Designing a minibinder against a bacterial HPr domain

A protein surface that mixes exposed hydrocarbon with polar groups poses a chemical problem. A binder can profit from covering the hydrocarbon, but every polar group it buries along the way loses its water and needs a new partner. The target here, the HPr domain of the multiphosphoryl transfer protein from Rhodobacter capsulatus, presented such a surface. All structures and binding effects described here were inferred by computation, and none was measured.

Target sequence: AQGIDVVVTGAHGLHARPATTLVDLAKGFAAEIRIRNGAKVANGKSLISLLNLGAAQGAALRISAEGADATAALAAIAAAFEAGLEDEE

Starting minibinder, 85 residues long: ELIFSYKKGKITAFLFEFKGGYELALTLKDKKNKENEVIIPPDKLKKKPSKKIIKNAIEDAKEKYDLPDDIDIDDDFDFDDFDLD

In silico complex, binder last:
């Protein structure tokens, strides 16, 4: 499976707003998307799963994808993390 | 920051504490086991939500989604039972 490393930058971690942004993006791809925070692994298409990661600001996440569009999915997710995923206003 | 989680049956709830408010994220499974999200943002939730506020949010969601008629939080649900100040 292909994978990338990203960092959670928002002051409140991966809370419901940024997690929803990530889920909505991930649902646009056919690939299975998994997000690892240490020992915990989340389904990138499940809000419950993402929130349960408990990822705080600064958390380093490993995102992996399996499927025909895995490369495109990872590129989009990487760009979304670089853009901040979340509105910190 | 995440200060409370609840998971029972078709309901999962996460409560996040913000400066000046709380973010409540409810995930409700409909009759087809599809997850339906209800998020109350911090600017609309200035105090820790009561059981009644959560029950009302679930009832409102029944108008939007095909939820089971008996979906609800347990009578022993209580945010005040956690390590909160």
């Amino acid at each position: 499976a292909q994978g990338i490393d990203v960092v959670v930058t928002g002051a409140h971690g991966l809370h419901a707003r940024p997690a929803t942004t990530l889920v909505d993006l991930a649902k646009g791809f056919a690939a299975e998307i998994r997000i690892r925070n240490g020992a915990k692994v989340a389904n990138g298409k499940s809000l419950i799963s993402l929130l349960n990661l408990g990822a705080a600001q600064g958390a380093a996440l490993r995102i992996s994808a399996e499927g025909a569009d895995a490369t495109a999915a990872l590129a989009a997710i990487a760009a979304a993390f670089e853009a901040g995923l979340e509105d910190e206003e | 920051e995440l200060i409370f989680s609840y998971k029972k049956g078709k309901i999962t709830a996460f409560l996040f504490e913000f400066k000046g408010g709380y973010e409540l994220a409810l995930t409700l499974k409909d009759k087809k086991n599809k997850e339906n999200e209800v998020i109350i943002p911090p600017d609309k939730l200035k105090k820790k939500p009561s059981k009644k506020i959560i029950k009302n949010a679930i009832e409102d969601a029944k108008e939007k989604y095909d939820l089971p008629d008996d979906i609800d939080i347990d009578d022993d649900f209580d945010f005040d039972d956690f390590d909160l100040d």

The starting sequence was the first working design, and it could not be placed reliably on the target. Each trial was compared with the working design, and its substitutions were carried forward only if it ranked better.

Trial 1 made the substitutions F14→M/F18→Y in the binder's second strand, where neither phenylalanine had an assignable contact. The result was a predicted loss. The variant had no reliable placement either, so contacts could not explain the difference.

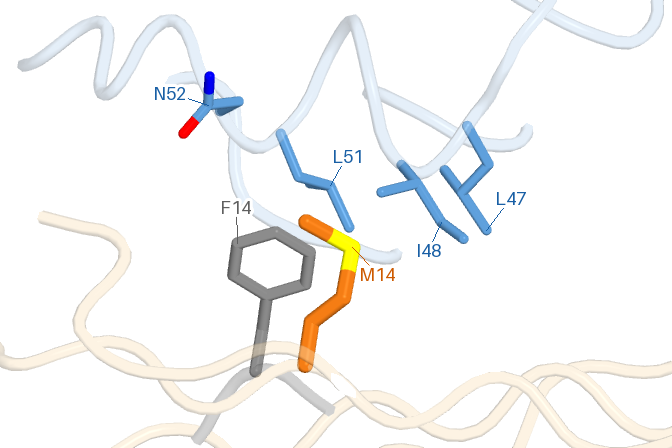
Binder F14→M is shown near target L47, I48, L51 and N52, with the old side chain in gray, the new one in orange and target residues in blue. Each close-up shows one of several predicted models, with close polar atoms joined by dashes; only those that persist from model to model count as bonds in the text.

Trial 2 tried F16→Y/I39→L, in the binder's second and fourth strands, again without known partners for the old residues. It scored below the working design. Adding a hydroxyl to one side chain and moving the branch of another left the binding mode unresolved.

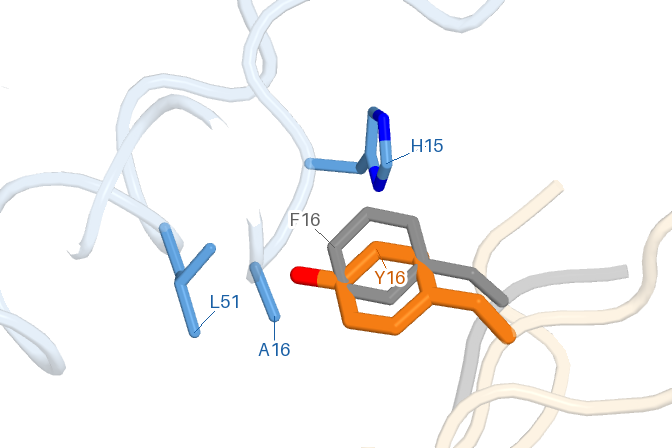
Binder F16→Y appears with target H15, A16 and L51.

In trial 3, E23→W/E35→Y exchanged glutamates in the third and fourth strands, whose contacts were undefined, for aromatic residues. The pair was computed to be unfavorable. Large rings offer plenty of surface to bury, but these did not produce a well-defined complex.

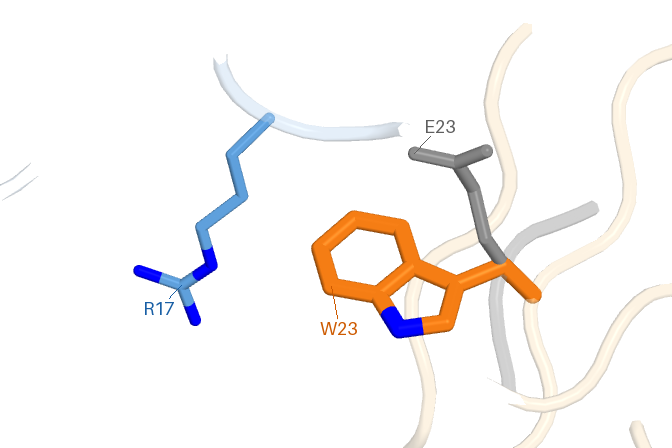
Binder E23→W is drawn near target R17, with the old binder superimposed on the new pose.

Trial 4 combined E35→Y/E37→P in the fourth strand, where neither glutamate had an established partner. It ranked slightly worse. Placement remained uncertain, and the starting sequence continued as the working design.

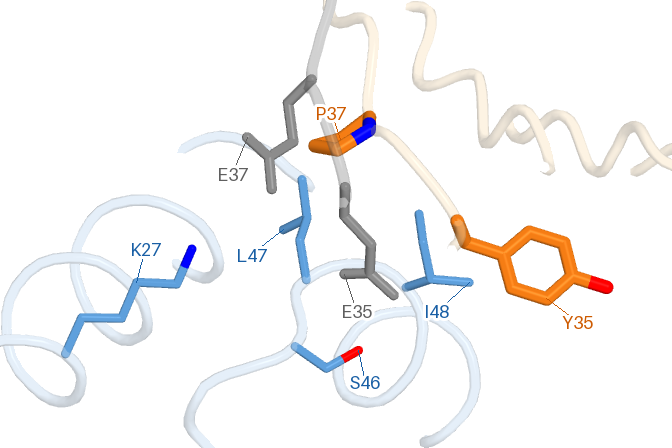
Binder E35→Y/E37→P is shown with target K27, S46, L47 and I48.

Trial 5 introduced T27→L/E37→V in the third and fourth strands, replacing polar residues with no assignable contacts. This was predicted to strengthen binding, and both substitutions were kept. The binder now adopted a credible pose, with its L27 against target L47 and I48 and its V37 against target L47. Replacing a hydroxyl and a charge with hydrocarbon probably gave those exposed aliphatic residues a matching surface, although neither substitution could be credited alone.

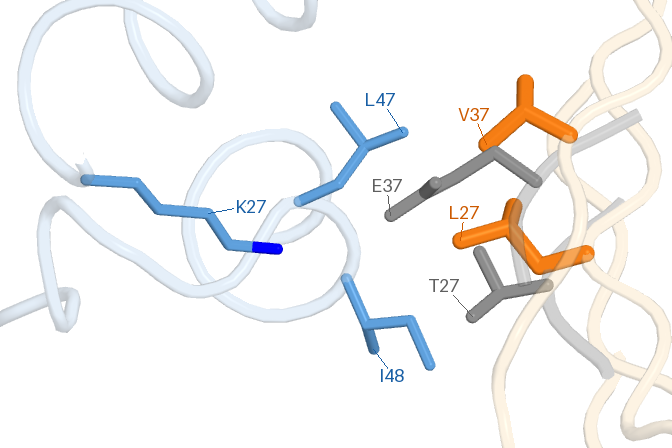
Binder T27→L/E37→V is shown with target K27, L47 and I48.

Trial 6 made S5→K/F18→M. Binder S5, in the first strand, only grazed target N52, while F18 rested against target H12 and H15. A slight predicted gain brought both into the working design. K5 still only grazed N52, and M18 met the same histidines. Flexible methionine may have fitted these loop residues more comfortably than a rigid ring, but the contacts did not reveal which substitution mattered.

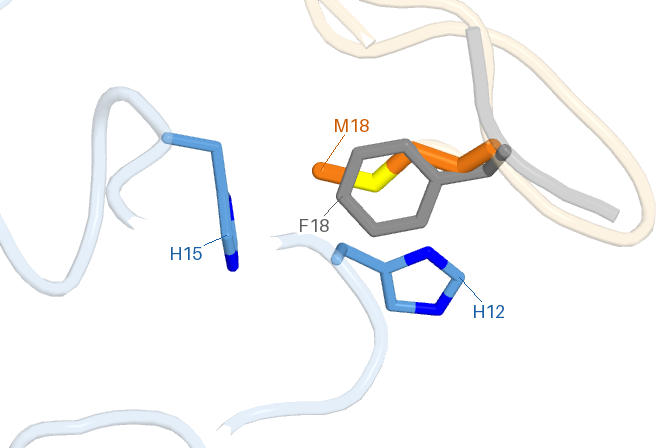
Binder F18→M appears beside target H12 and H15.

Trial 7 tested T12→S, removing a methyl group from a second-strand residue that lay against target I48. The ranking was essentially unchanged, and threonine stayed. Serine still reached I48, suggesting that the methyl contributed little. Binder E23 also came close to the like charge of target D87, with no evident net effect.

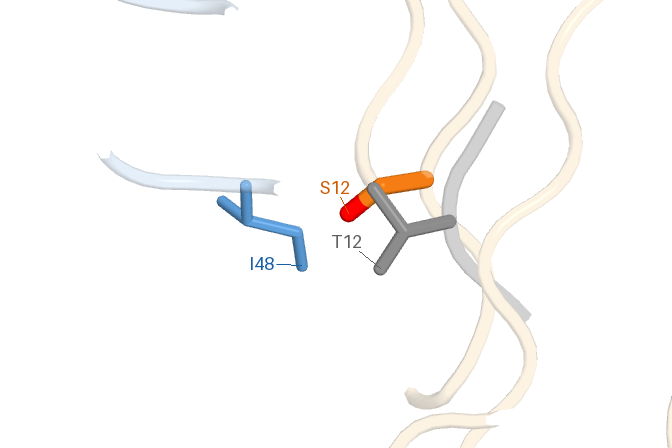
Binder T12→S is drawn with target I48.

In trial 8, L27→V shortened the binder side chain that touched target L47 and I48. It scored above the working design and was retained. Valine kept both contacts, and binder E35 now lay against target S46, forming hydrogen bonds to that serine and to the backbone of L47. The smaller residue may have let the sheet settle so that the glutamate could reach its partners. A substitution can thus matter through a neighbor while its own partners stay the same.

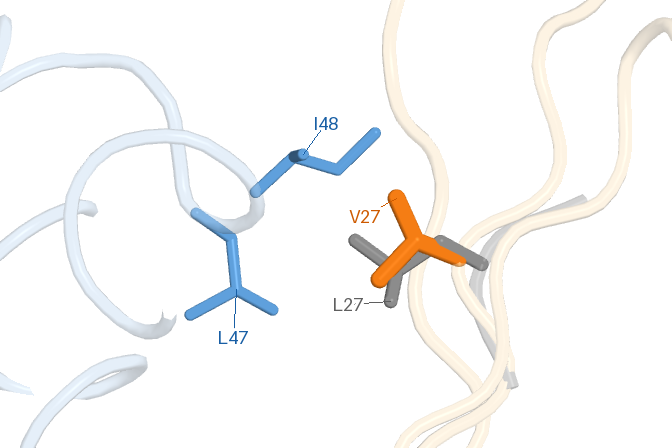
Binder L27→V is shown against target L47 and I48.

Trial 9 paired M18→Y/E35→S. Binder M18 had contacted target H12 and H15, while E35 had touched S46 and I48 and made hydrogen bonds to S46 and the L47 backbone. The predicted loss was large, and the variant no longer had a dependable pose. Serine, short and neutral, probably could not replace the glutamate's interactions, though the bulkier tyrosine may have contributed too.

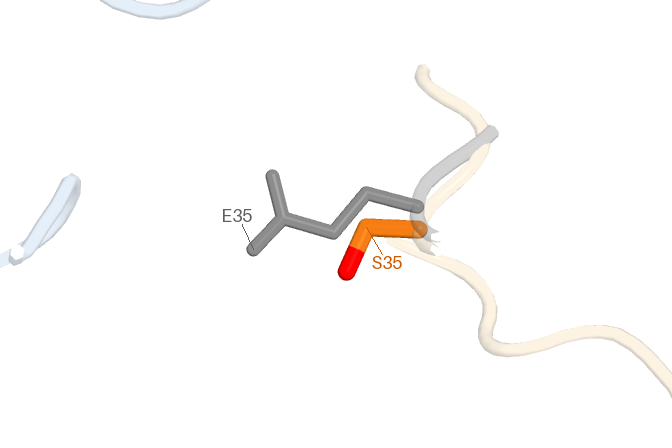
Binder E35→S is shown with the old binder superimposed on the new pose and no target residue near enough to draw.

Trial 10 made F14→L/K29→W. Binder F14 had spanned target I48, L51 and N52, whereas K29, in the third strand, just brushed I48. The variant ranked far worse and could not be positioned with confidence. Leucine may have covered too little of the target helix, or tryptophan may have crowded the area around I48; the trial could not separate these possibilities.

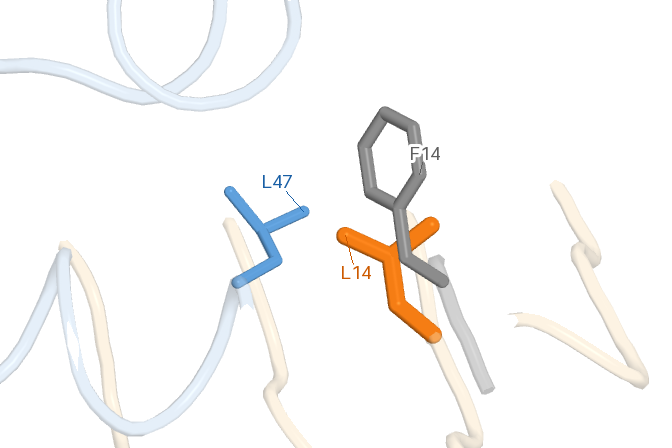
Binder F14→L appears near target L47, with the old binder overlaid on the new pose.

Trial 11 tried K5→S/F16→Y. Binder K5 had marginal contact with target N52, and F16 sat against H15, A16 and L51. The prediction was about level, so the working design stood. S5 had no persistent partner, Y16 retained only H15, and binder F14 lost contact with target I48 and N52. The thinner packing did not explain the unchanged ranking, a reminder that contacts are an imperfect guide.

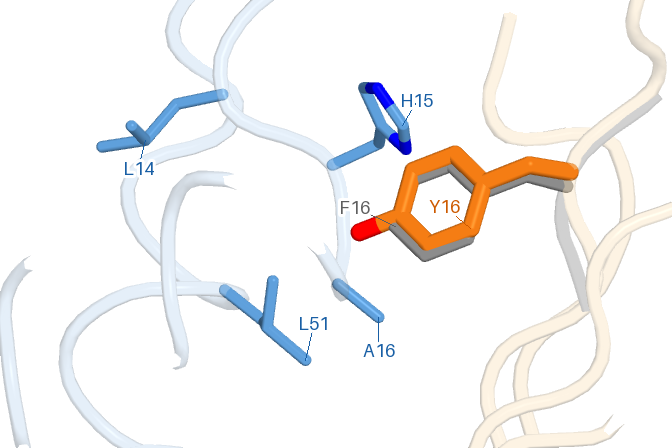
Binder F16→Y is drawn with target L14, H15, A16 and L51.

Trial 12, F14→V/F16→M, replaced both the ring that met target I48, L51 and N52 and the ring that met H15, A16 and L51. It was predicted to weaken binding. V14 reached only L51, and M16 only H15. Elsewhere, binder E23, E35 and I39 lost their packing against target H15, I48 and A16, respectively. Binder I39 met target T20 instead, and the backbone of E35 gained a hydrogen bond to target K27. The smaller side chains apparently filled the middle of the interface less well and let their neighbors shift.

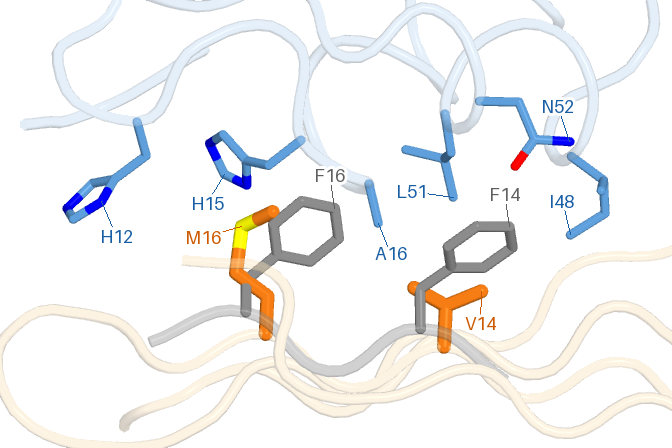
Binder F14→V/F16→M is shown with target H12, H15, A16, I48, L51 and N52.

Trial 13 tested E35→Y alone. The glutamate had been hydrogen bonded to target S46 and the L47 backbone, and had touched I48. The substitution was computed to be unfavorable. Tyrosine kept only the I48 contact, and binder V27 lost its contact with target L47. Because L47 begins a helix, where backbone NH groups lack their usual partners, a carboxylate probably suited this spot better than a neutral ring. That reading also fitted the earlier predicted losses involving tyrosine or serine at position 35.

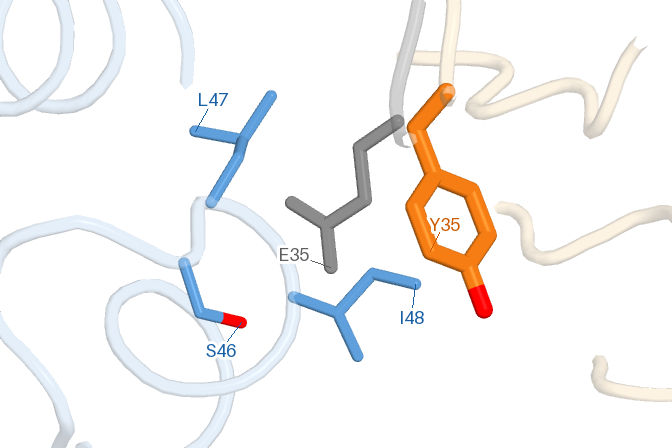
Binder E35→Y appears with target S46, L47 and I48.

In trial 14, V37→P altered a fourth-strand residue that leaned on target L47. It gave a predicted gain and was carried forward. Proline maintained that contact, while binder E35 added a hydrogen bond to the backbone of target I48 and binder I39 reached target T20. Proline often disrupts strands, but here its constrained backbone may have helped aim E35 at the start of the helix. In trial 4, the same proline had entered a design with no settled pose and had been accompanied by removal of that glutamate.

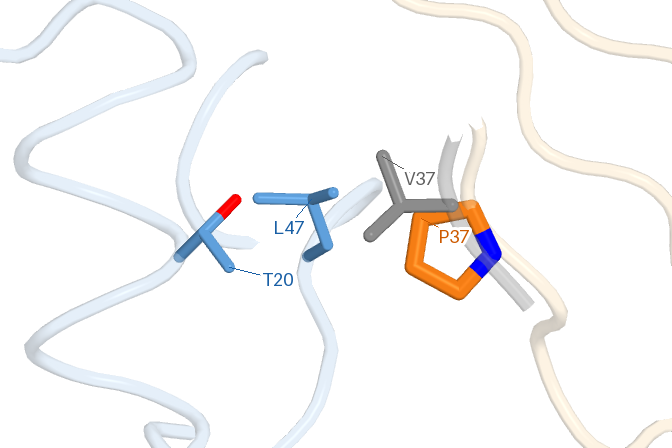
Binder V37→P is drawn with target T20 and L47.

Trial 15 combined T12→H/E23→W. Binder T12 had touched target I48. E23 had nestled against target H15 and A16, making hydrogen bonds to H15 and to the backbone of A16 and R17. The variant scored far below the working design and had no trustworthy placement. E23 seemed to cap the start of another target helix, a role that tryptophan could not fill. Histidine might also have crowded I48, so the predicted loss could not be assigned to position 23 alone.

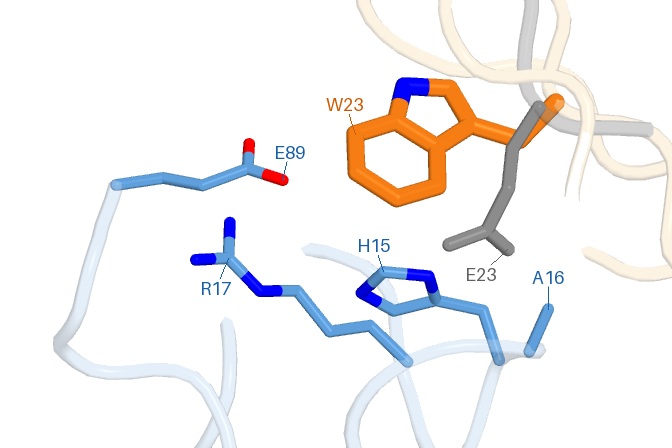
Binder E23→W is shown with target H15, A16, R17 and E89.

Trial 16 made E1→S/K10→R. Binder E1 only skimmed target H12, and K10, in a loop, had no lasting contact with the target. The variant ranked better, and both substitutions were adopted. S1 remained at the fringe of H12 and R10 found no steady partner, so direct contacts did not account for the result. Removing a negative charge may have helped at longer range, but that remained conjecture.

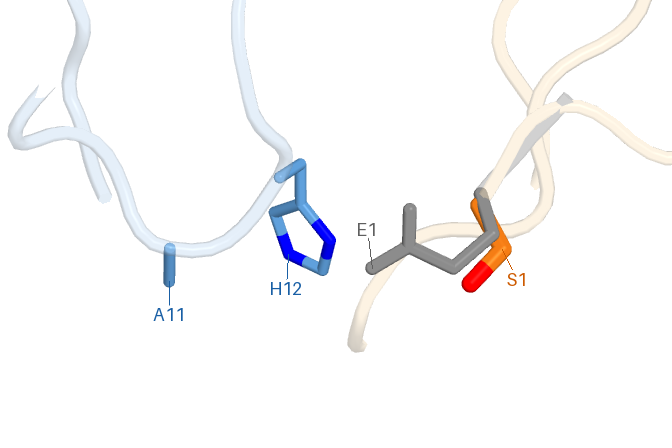
Binder E1→S appears near target A11 and H12.

The design from trial 16 was the best overall. It carried E1→S/S5→K/K10→R/F18→M/T27→V/E37→P, ranked far better than the start, and had a confidently predicted interface.

Final sequence: SLIFKYKKGRITAFLFEMKGGYELALVLKDKKNKENPVIIPPDKLKKKPSKKIIKNAIEDAKEKYDLPDDIDIDDDFDFDDFDLD

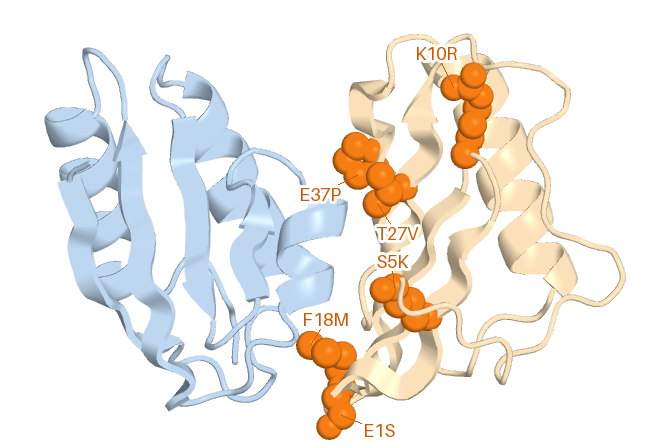
The whole final complex is shown with the target in pale blue, the binder in pale orange and the side chains that differ from the start as orange spheres.

For this target, the predictions favored a binder sheet with a hydrophobic center and glutamates facing the starts of helices. Binder E23 accepted hydrogen bonds from the backbone of target A16 and R17 and also bonded to H15. Binder E35 did likewise with the backbone of L47 and I48 and with S46. Both glutamates were present from the outset, but they acquired defined partners only after nearby side chains changed. The evidence was firmer for E35, which was the only one replaced on its own.

The center was best served by compact nonpolar residues, binder V27 against target L47 and I48 and binder P37 against L47, together with aromatic rings. Binder F14 covered target I48, L51 and N52, while F16 bridged H15 and L51, at a position that also appeared to tolerate tyrosine. Around the rim, binder M18 met target H12 and H15, I39 met A16, and K5 formed a hydrogen bond to N52 in the final model, although its value was never isolated. A small residue, threonine or serine, sufficed at binder position 12 beside target I48.

The predictions argued against giving up either glutamate, shrinking both central phenylalanines, or keeping the original polar pair at positions 27 and 37. More tentatively, since the evidence came from paired substitutions, they also disfavored bulky rings at binder positions 12 and 29, next to target I48.